Recognizing a surface of mixed polarity with a nanobody

The site on alpha-tocopherol transfer protein-like isoform X1 from Schistocerca mixes nonpolar side chains with acidic and basic ones, spread over helices and loops. Covering the nonpolar surface also takes water away from its polar neighbors, so a binder must match the site's shape while offering those groups new partners. All structures here are computed, and each gain or loss in binding is a prediction rather than a measurement.

The target sequence, which may be one domain of the protein: MMAAATSSSGSHQSEGNASDIQSLRKWAAAERYLLTEHQLRIFYHSCYFNVERTKKCINVYFSIRSGTPELFANRDIRRPELQMALSALNYAVLPVCDPAGHTIMLHSLCNYEPSRYVFSDGIKLLLMMIDACVHSDGMSPGYVMLFDMKGVQSGHLTKLNISLLRKFFQYIQEGMPIRLHAIHIVNVVPIMGRIMSLTKPFMKKELLSLLHLHPAADGYDSLYEFIPRNCLPRDYGGVLDCVEDLHADHVKRLAALQSLFSKD

The starting nanobody (VHH): QVQLVESGGGLVQAGGSLRLSCAASGFTFDDYAIAWFRRAPGKEREFVAYIEWSEGSTEYTDSVKGRFTISRDHAKNTVSLQMNSLRPEDTAVYYCAKGKNTLINGGEYWGQGTRVTVSA

This is the structural model for those sequences.
């Protein structure tokens, strides 16, 4: 029950097309997707209330999650490999939304040694952060991803797994039940060109259109055109707690959700 | 760990009735879907009936509408399928299935099944 954790859905298309939800429920049961109406509404909302896109999203969601154990299995954060990843990488859900109500999620390096980087564990934790957000508020009007390239080196690129990268991009574009509004990459340095060469083949034009690159040399002025400083951590010239503290808060949140991530 | 245990299957004559029960344990969340599926000899598993645990909304496959009723008992943590006016084509192994109660860990759990045989 989530009534205490979320605002009323009075402004969402929950007043919208009830026949679409009924159609989705019958379809899901026939496909053996045992989803509640609330869970179906999360997918429906994420697909901008398009029934056929919702069906495709649900299919990809289950297919990729079941077919990609590297990203979706063994998600107990007490595991040694995840503890190592959490000591080298920052993950934070910012405590305030942007003015349009978008949830802002942040990811950066705190230990720059490439030898400490395991690609699959880093992506697993990113996807766990998104899962936790959807669990708290499945009807967010949008998500903004803030990635910080500070400390990223060529050694990190050698850790990439192309097959896993393909599955990840398919999932976030086609099966992930959120409205992705924007991706901001700050402290961009020339290595980004190599990263784009490796990732662009898996990105549809819709995803590419959400991507904003902010060069390291320009400070954060261009970021502030999209995200006000009062919505950002001190690390980025804002007023919120520093990234280290927000990361620690996020880890506590994941620990509180342990039974959900560790079951199965 | 989540466990689903079906009971109530057996041999019955056409036109008769059976009540299947699914006892669920190993979880504490209240918002999930539970369904009955069946597999007839030589056929794929097919959907029979569905109920949302908290809200009580139901759905049925067309061939059982008016004959089968799915219900839940919150106090006993059980879901039941009342099967009336049984026909030989209802002969199958009946399975209870539960969706996971959160999108953090999507998917479903299945019981072992209970056999229903409807004689002509």
């Amino acid at each position: 029950m989530m009534a205490a954790a979320t605002s009323s859905s009075g402004s969402h298309q929950s007043e919208g097309n009830a026949s679409d939800i009924q159609s989705l429920r019958k379809w899901a049961a026939a496909e053996r997707y045992l989803l509640t109406e609330h869970q179906l509404r999360i997918f429906y909302h994420s697909c901008y209330f398009n029934v056929e896109r919702t069906k495709k999203c649900i299919n990809v969601y289950f297919s990729i999650r079941s077919g990609t154990p590297e990203l979706f299995a063994n998600r107990d954060i007490r595991r040694p490999e995840l503890q190592m990843a959490l000591s080298a990488l920052n993950y934070a859900v910012l405590p305030v939304c942007d003015p349009a109500g978008h949830t802002i999620m942040l990811h950066s390096l705190c230990n720059y040694e490439p030898s400490r980087y395991v690609f699959s564990d880093g992506i697993k934790l990113l996807l766990m952060m998104i899962d936790a957000c959807v669990h708290s508020d499945g009807m967010s009007p949008g998500y903004v991803m803030l990635f910080d390239m500070k400390g990223v080196q060529s050694g990190h690129l050698t850790k990439l797994n192309i097959s896993l990268l393909r599955k990840f991009f398919q999932y976030i574009q086609e099966g992930m039940p959120i409205r992705l509004h924007a991706i901001h990459i700050v402290n961009v340095v020339p290595i980004m060109g190599r990263i784009m060469s490796l990732t662009k083949p898996f990105m549809k034009k819709e995803l590419l259109s959400l991507l904003h690159l902010h060069p390291a040399a320009d400070g954060y002025d261009s970021l502030y055109e999209f995200i006000p400083r009062n919505c950002l951590p001190r690390d980025y010239g804002g007023v919120l707690d520093c990234v280290e503290d927000l990361h620690a808060d996020h880890v506590k949140r994941l620990a509180a959700l342990q039974s959900l991530f560790s079951k199965d | 760990q989540v466990q689903l245990v079906e009971s109530g299957g057996g041999l019955v004559q056409a036109g008769g009735s059976l009540r299947l029960s699914c006892a669920a344990s190993g979880f504490t969340f209240d918002d999930y879907a539970i369904a009955w599926f069946r597999r007839a000899p030589g056929k794929e598993r097919e959907f029979v009936a569905y109920i949302e645990w908290s809200e009580g909304s139901t759905e049925y496959t067309d061939s059982v509408k008016g004959r089968f009723t799915i219900s839940r008992d919150h106090a006993k943590n059980t879901v039941s399928l009342q099967m009336n006016s049984l026909r030989p084509e209802d002969t199958a192994v009946y399975y209870c299935a539960k969706g996971k109660n959160t999108l953090i860990n999507g998917g479903e759990y299945w019981g072992q099944g209970t056999r229903v045989t409807v004689s002509a």

Residues are numbered sequentially along each chain, not by an antibody scheme. At the outset, the binder's CDR3 sets L103 against target Q39, I42, F43 and Y61, and I104 against target D131, H135, L260 and F261. CDR1, CDR2 and part of the framework meet the target between R25 and E37. Each candidate is made from the best design so far, called the parent sequence.

E108D, in CDR3, is predicted to diminish binding. The glutamate only brushes target R32 and L34, whereas the shorter aspartate rests against L34. Holding a carboxylate beside a leucine may cost hydration without much return. The parent sequence is kept.

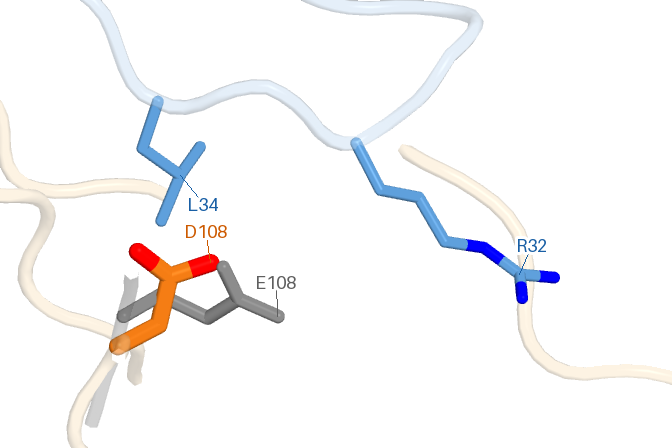
E108D is shown with target R32 and L34, with the old side chain in gray, the new one in orange and target residues in blue. The close-ups each come from a single predicted structure, whose polar contacts are dashed; a bond that most other predictions lack is treated as absent in the text.

G99Y+G106Y+G107P is computed to be highly unfavorable and is set aside. In the parent, CDR3 residue G99 grazes target L34, while G106 and G107 graze target F62. The candidate cannot be placed reliably, so it offers no contacts to interpret. Glycine takes little room and permits unusual backbone angles, which this loop may need, but no single change can be blamed.

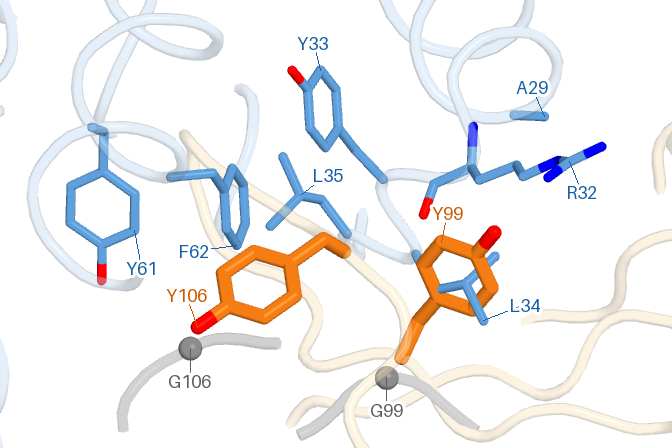
G99Y and G106Y are laid onto the parent's pose beside target A29, R32, Y33, L34, L35, Y61 and F62.

E52D, in CDR2, is expected to reduce affinity sharply. Binder E52 lies against target T36 and E37 and hydrogen-bonds to the E37 backbone, despite their like charges. Aspartate keeps the charge with less reach, but the candidate has no dependable bound arrangement to show why it suffers. The starting design remains the parent sequence.

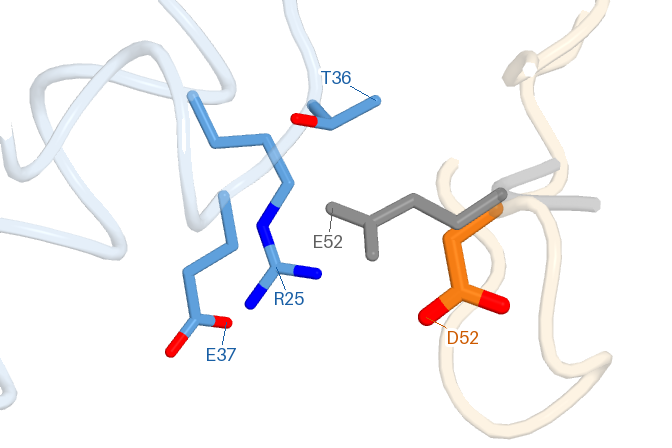
E52D is overlaid on the parent's pose with target R25, T36 and E37.

F29S+E52D+N101D is predicted to boost binding greatly and becomes the parent sequence. Binder position 29, in CDR1, has no lasting target contact in either form. Binder D52 no longer packs against target E37, but keeps the hydrogen bond to its backbone and the contact with T36, and the like charges stay close. In CDR3, where N101 only skimmed target Q39, D101 forms a salt bridge with target K263. Binder D31 also gains packing and a backbone hydrogen bond with target Q39, and binder S57 meets target R25.

Since E52D alone is expected to hurt badly, its effect evidently depends on its companions. The salt bridge is a plausible contributor, but its share cannot be separated from that of the other changes.

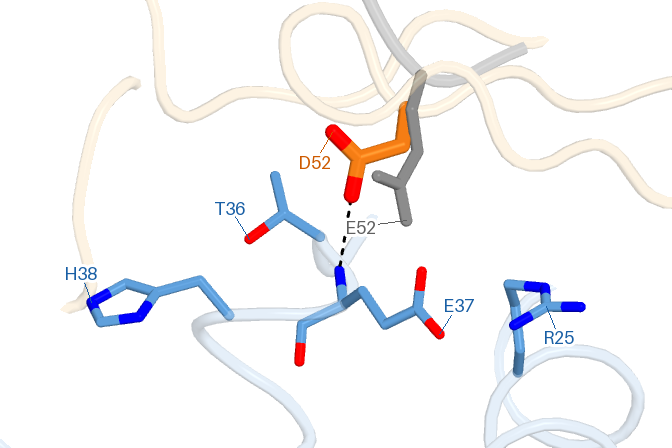
The E52D change of F29S+E52D+N101D is shown with target R25, T36, E37 and H38.

D52I is expected to hurt substantially and is not retained. Isoleucine contacts target R25, giving up the packing on T36 and the hydrogen bond to the E37 backbone, which a hydrocarbon side chain cannot supply. Binder D31 also loses its hydrogen bonds with target T36 and Q39 and its contact with H38, and comes near the like-charged E37. New hydrogen bonds from CDR3 to target H135 and L260 apparently fail to make up for this disturbed polar network.

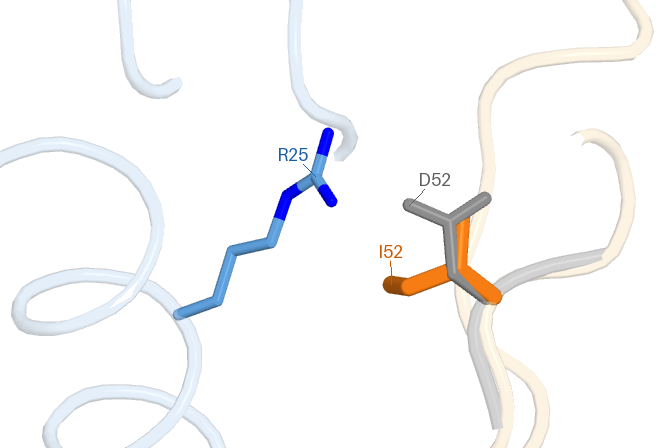
D52I is shown with target R25, with the parent binder laid onto the candidate's pose.

K100R is expected to enhance affinity and is carried forward. The CDR3 lysine has only marginal contact with target Q39. With arginine, the position makes a backbone hydrogen bond with Q39 and lies against target F62, while binder E55 gains contact with target E37. The flat guanidinium group suits aromatic neighbors, which may help settle the loop here.

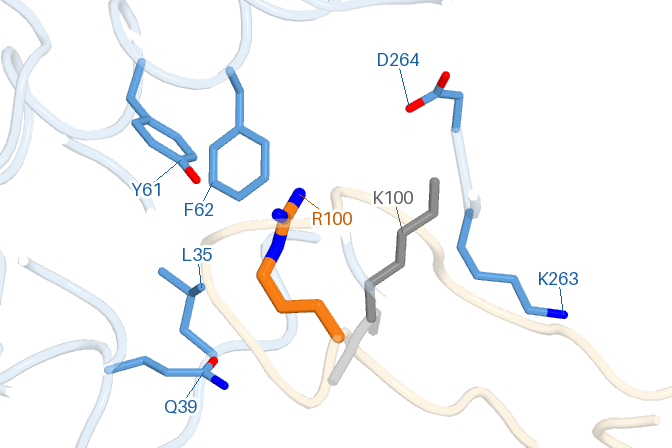
K100R is shown among target L35, Q39, Y61, F62, K263 and D264.

T58Q is computed to be essentially neutral, and the parent sequence stands. Threonine and glutamine alike scarcely reach target R25, so this CDR2 change seems to give the interface little to respond to.

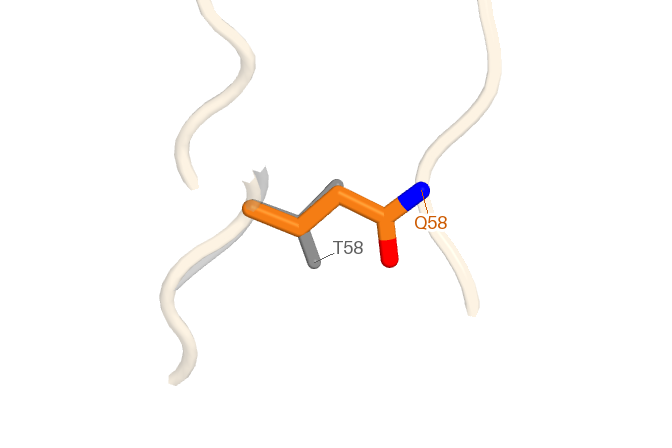
T58Q is shown with no target residue near enough to be drawn.

For D101I, predicted binding is greatly diminished, and aspartate stays. In the present parent, binder D101 only brushes target Q39, and its earlier salt bridge is no longer evident. The candidate has no reliable placement, so direct contacts do not explain the loss. Both asparagine and aspartate have supported a defined complex, suggesting that a small polar residue suits the loop's shape or exposure better than a branched nonpolar one.

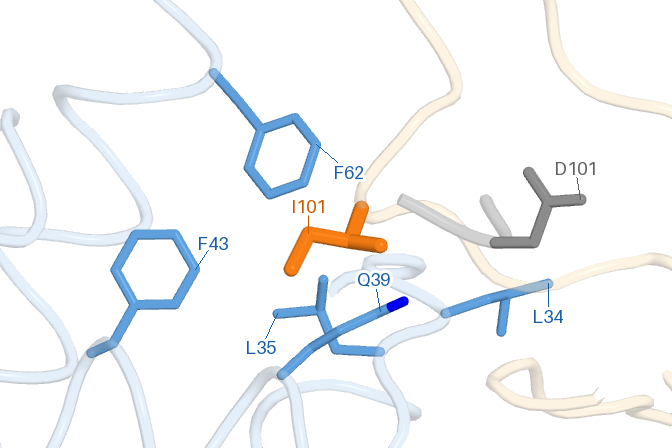
D101I is superimposed on the parent's pose near target L34, L35, Q39, F43 and F62.

L103F is expected to reduce affinity and is dropped. The binder's leucine nestles among target Q39, I42, F43 and Y61, with backbone hydrogen bonds to Y61 and R65. Phenylalanine keeps that packing and reaches target V134 and P177, but the bond to R65 disappears, as does the contact of binder Y50 with target A29. The larger ring may gain surface at the price of shifting the binder.

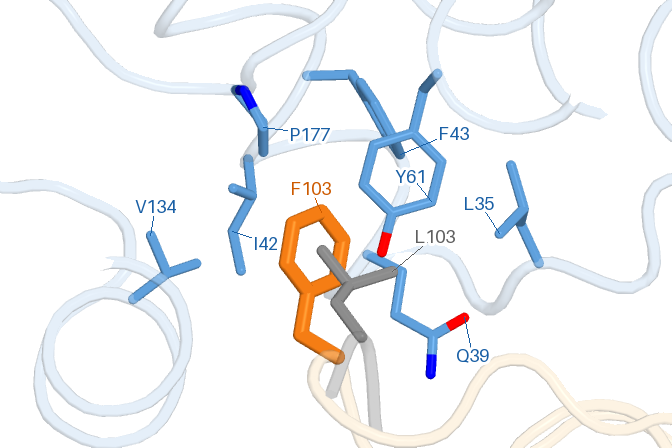
L103F is shown with target L35, Q39, I42, F43, Y61, V134 and P177.

S29F+D52R+N105Q is computed to be strongly unfavorable, leaving the parent sequence in place. Binder S29 has no steady target contact, but D52 engages target T36 and the E37 backbone. In CDR3, N105 hydrogen-bonds to the backbone of target L260 and K263 and rests against K263. Longer side chains could upset either arrangement, although the candidate's position is too uncertain to show this or to single out a change.

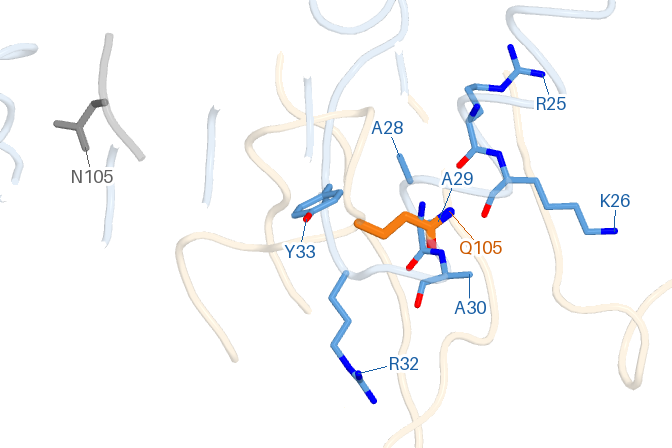
The N105Q change of S29F+D52R+N105Q is laid onto the parent's pose, with target R25, K26, A28, A29, A30, R32 and Y33 drawn.

A33L+D52E+I104F is predicted to leave binding about the same and is not adopted. In CDR1, L33 presses against target L34 and L35, which alanine hardly reached. Binder E52 preserves the contacts with target T36 and the E37 backbone. Binder F104 keeps the backbone hydrogen bonds to target R65 and R75, trading contact with F261 for V134. Elsewhere, CDR2 gains hydrogen bonds to target R25 and Q22, while binder Y50 loses its packing on R25 and its bond to the target L35 backbone, and binder A35 leaves target L34. These gains and losses may roughly cancel.

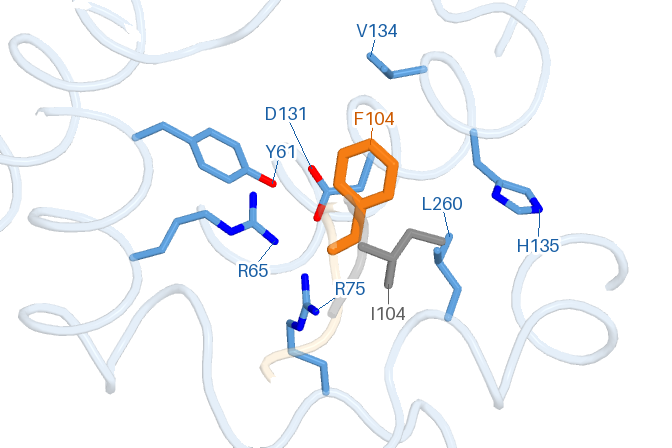
The I104F change of A33L+D52E+I104F is shown with target Y61, R65, R75, D131, V134, H135 and L260.

A33L on its own is expected to hurt, so alanine remains. Leucine turns glancing contacts with target L34, L35 and T36 into closer packing, and CDR2 again gains hydrogen bonds to target R25 and Q22. However, binder D31 loses its hydrogen bond to target T36 and its packing against T36 and H38. The added bulk may displace CDR1, a cost that D52E, I104F or both appear to offset in the preceding candidate.

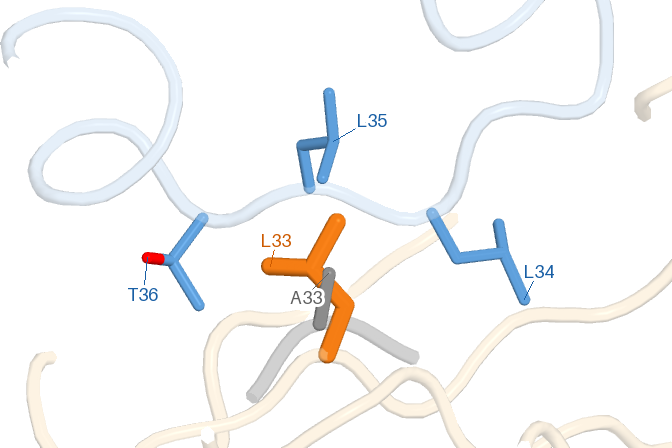
A33L is shown beside target L34, L35 and T36.

D31S+R100L+I104V is predicted to diminish binding and is not carried forward. Binder D31 hydrogen-bonds to and packs against target T36 and H38, and has a backbone hydrogen bond with Q39, whereas serine merely grazes T36. Binder L100 and V104 keep their predecessors' partners, though binder N105 loses its packing against target K263. The contacts point toward D31S as a cause, but this candidate does not isolate it.

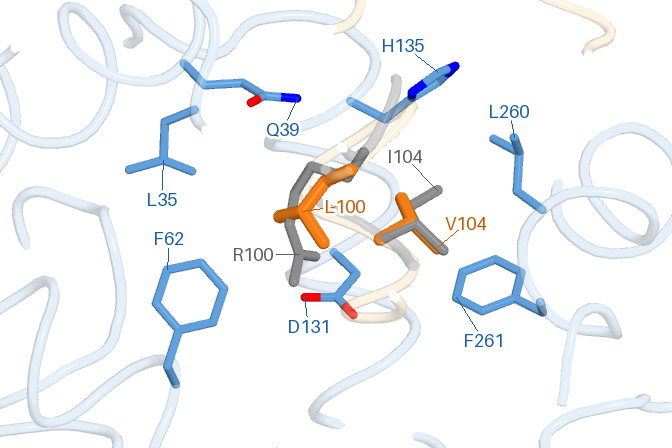
R100L and I104V are shown with target L35, Q39, F62, D131, H135, L260 and F261.

E55R is expected to have little effect on affinity, and the parent sequence is retained. The CDR2 glutamate lies against the like-charged target E37, while arginine contacts both E37 and H38. Reversing the charge looks attractive on paper, and the contacts do not explain why it brings no benefit. Water may screen the charges at this position.

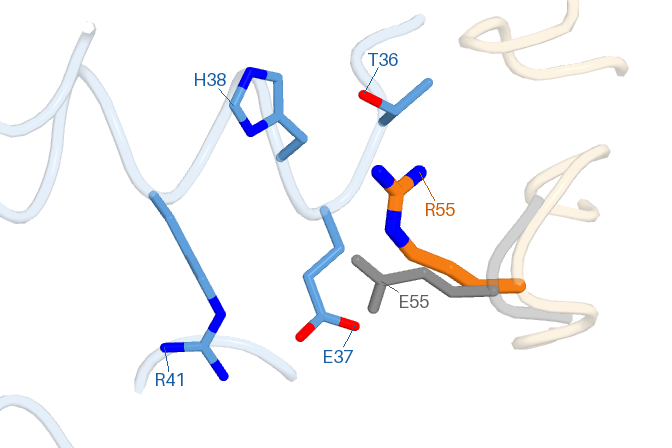
E55R is shown with target T36, E37, H38 and R41.

The best design overall carries F29S+E52D+K100R+N101D. Its interface is modelled with confidence, and together the changes are predicted to boost binding greatly over the start.

Its sequence: QVQLVESGGGLVQAGGSLRLSCAASGFTSDDYAIAWFRRAPGKEREFVAYIDWSEGSTEYTDSVKGRFTISRDHAKNTVSLQMNSLRPEDTAVYYCAKGRDTLINGGEYWGQGTRVTVSA

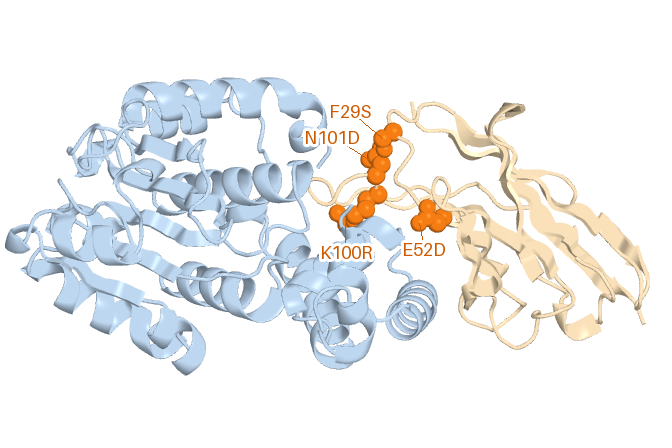
The whole final complex is shown with the target in pale blue, the binder in pale orange and the side chains that differ from the start as orange spheres.

Against this target, the predictions favor a CDR3 that combines nonpolar packing with backbone hydrogen bonds. Leucine is preferred to phenylalanine at binder position 103, beside target I42, F43 and Y61. Position 104 carries isoleucine against target H135, L260 and F261, with backbone bonds to R65 and R75. Other nonpolar residues preserve those bonds, but have been tried only alongside other changes. In the same loop, arginine is preferred to lysine at 100, next to target F62, and aspartate to isoleucine at 101, while polar T102 and N105 bond to target H135 and the backbone of L260 and K263.

Along target T36 to Q39, the predictions favor hydrogen-bonding partners, supplied by binder D31 and an acidic residue at 52 whose best length depends on the rest of the sequence. The binder's aromatic F37, F47 and Y50 cover the neighboring target surface, and its E59 pairs with target R25, although none of these is tested by substitution. The predictions disfavor isoleucine at binder position 52, leucine alone at 33, and the joint replacement of the CDR3 glycines with bulky or rigid residues. Above all, they discourage extra packing that comes at the expense of the hydrogen bonds made by CDR1 and CDR3.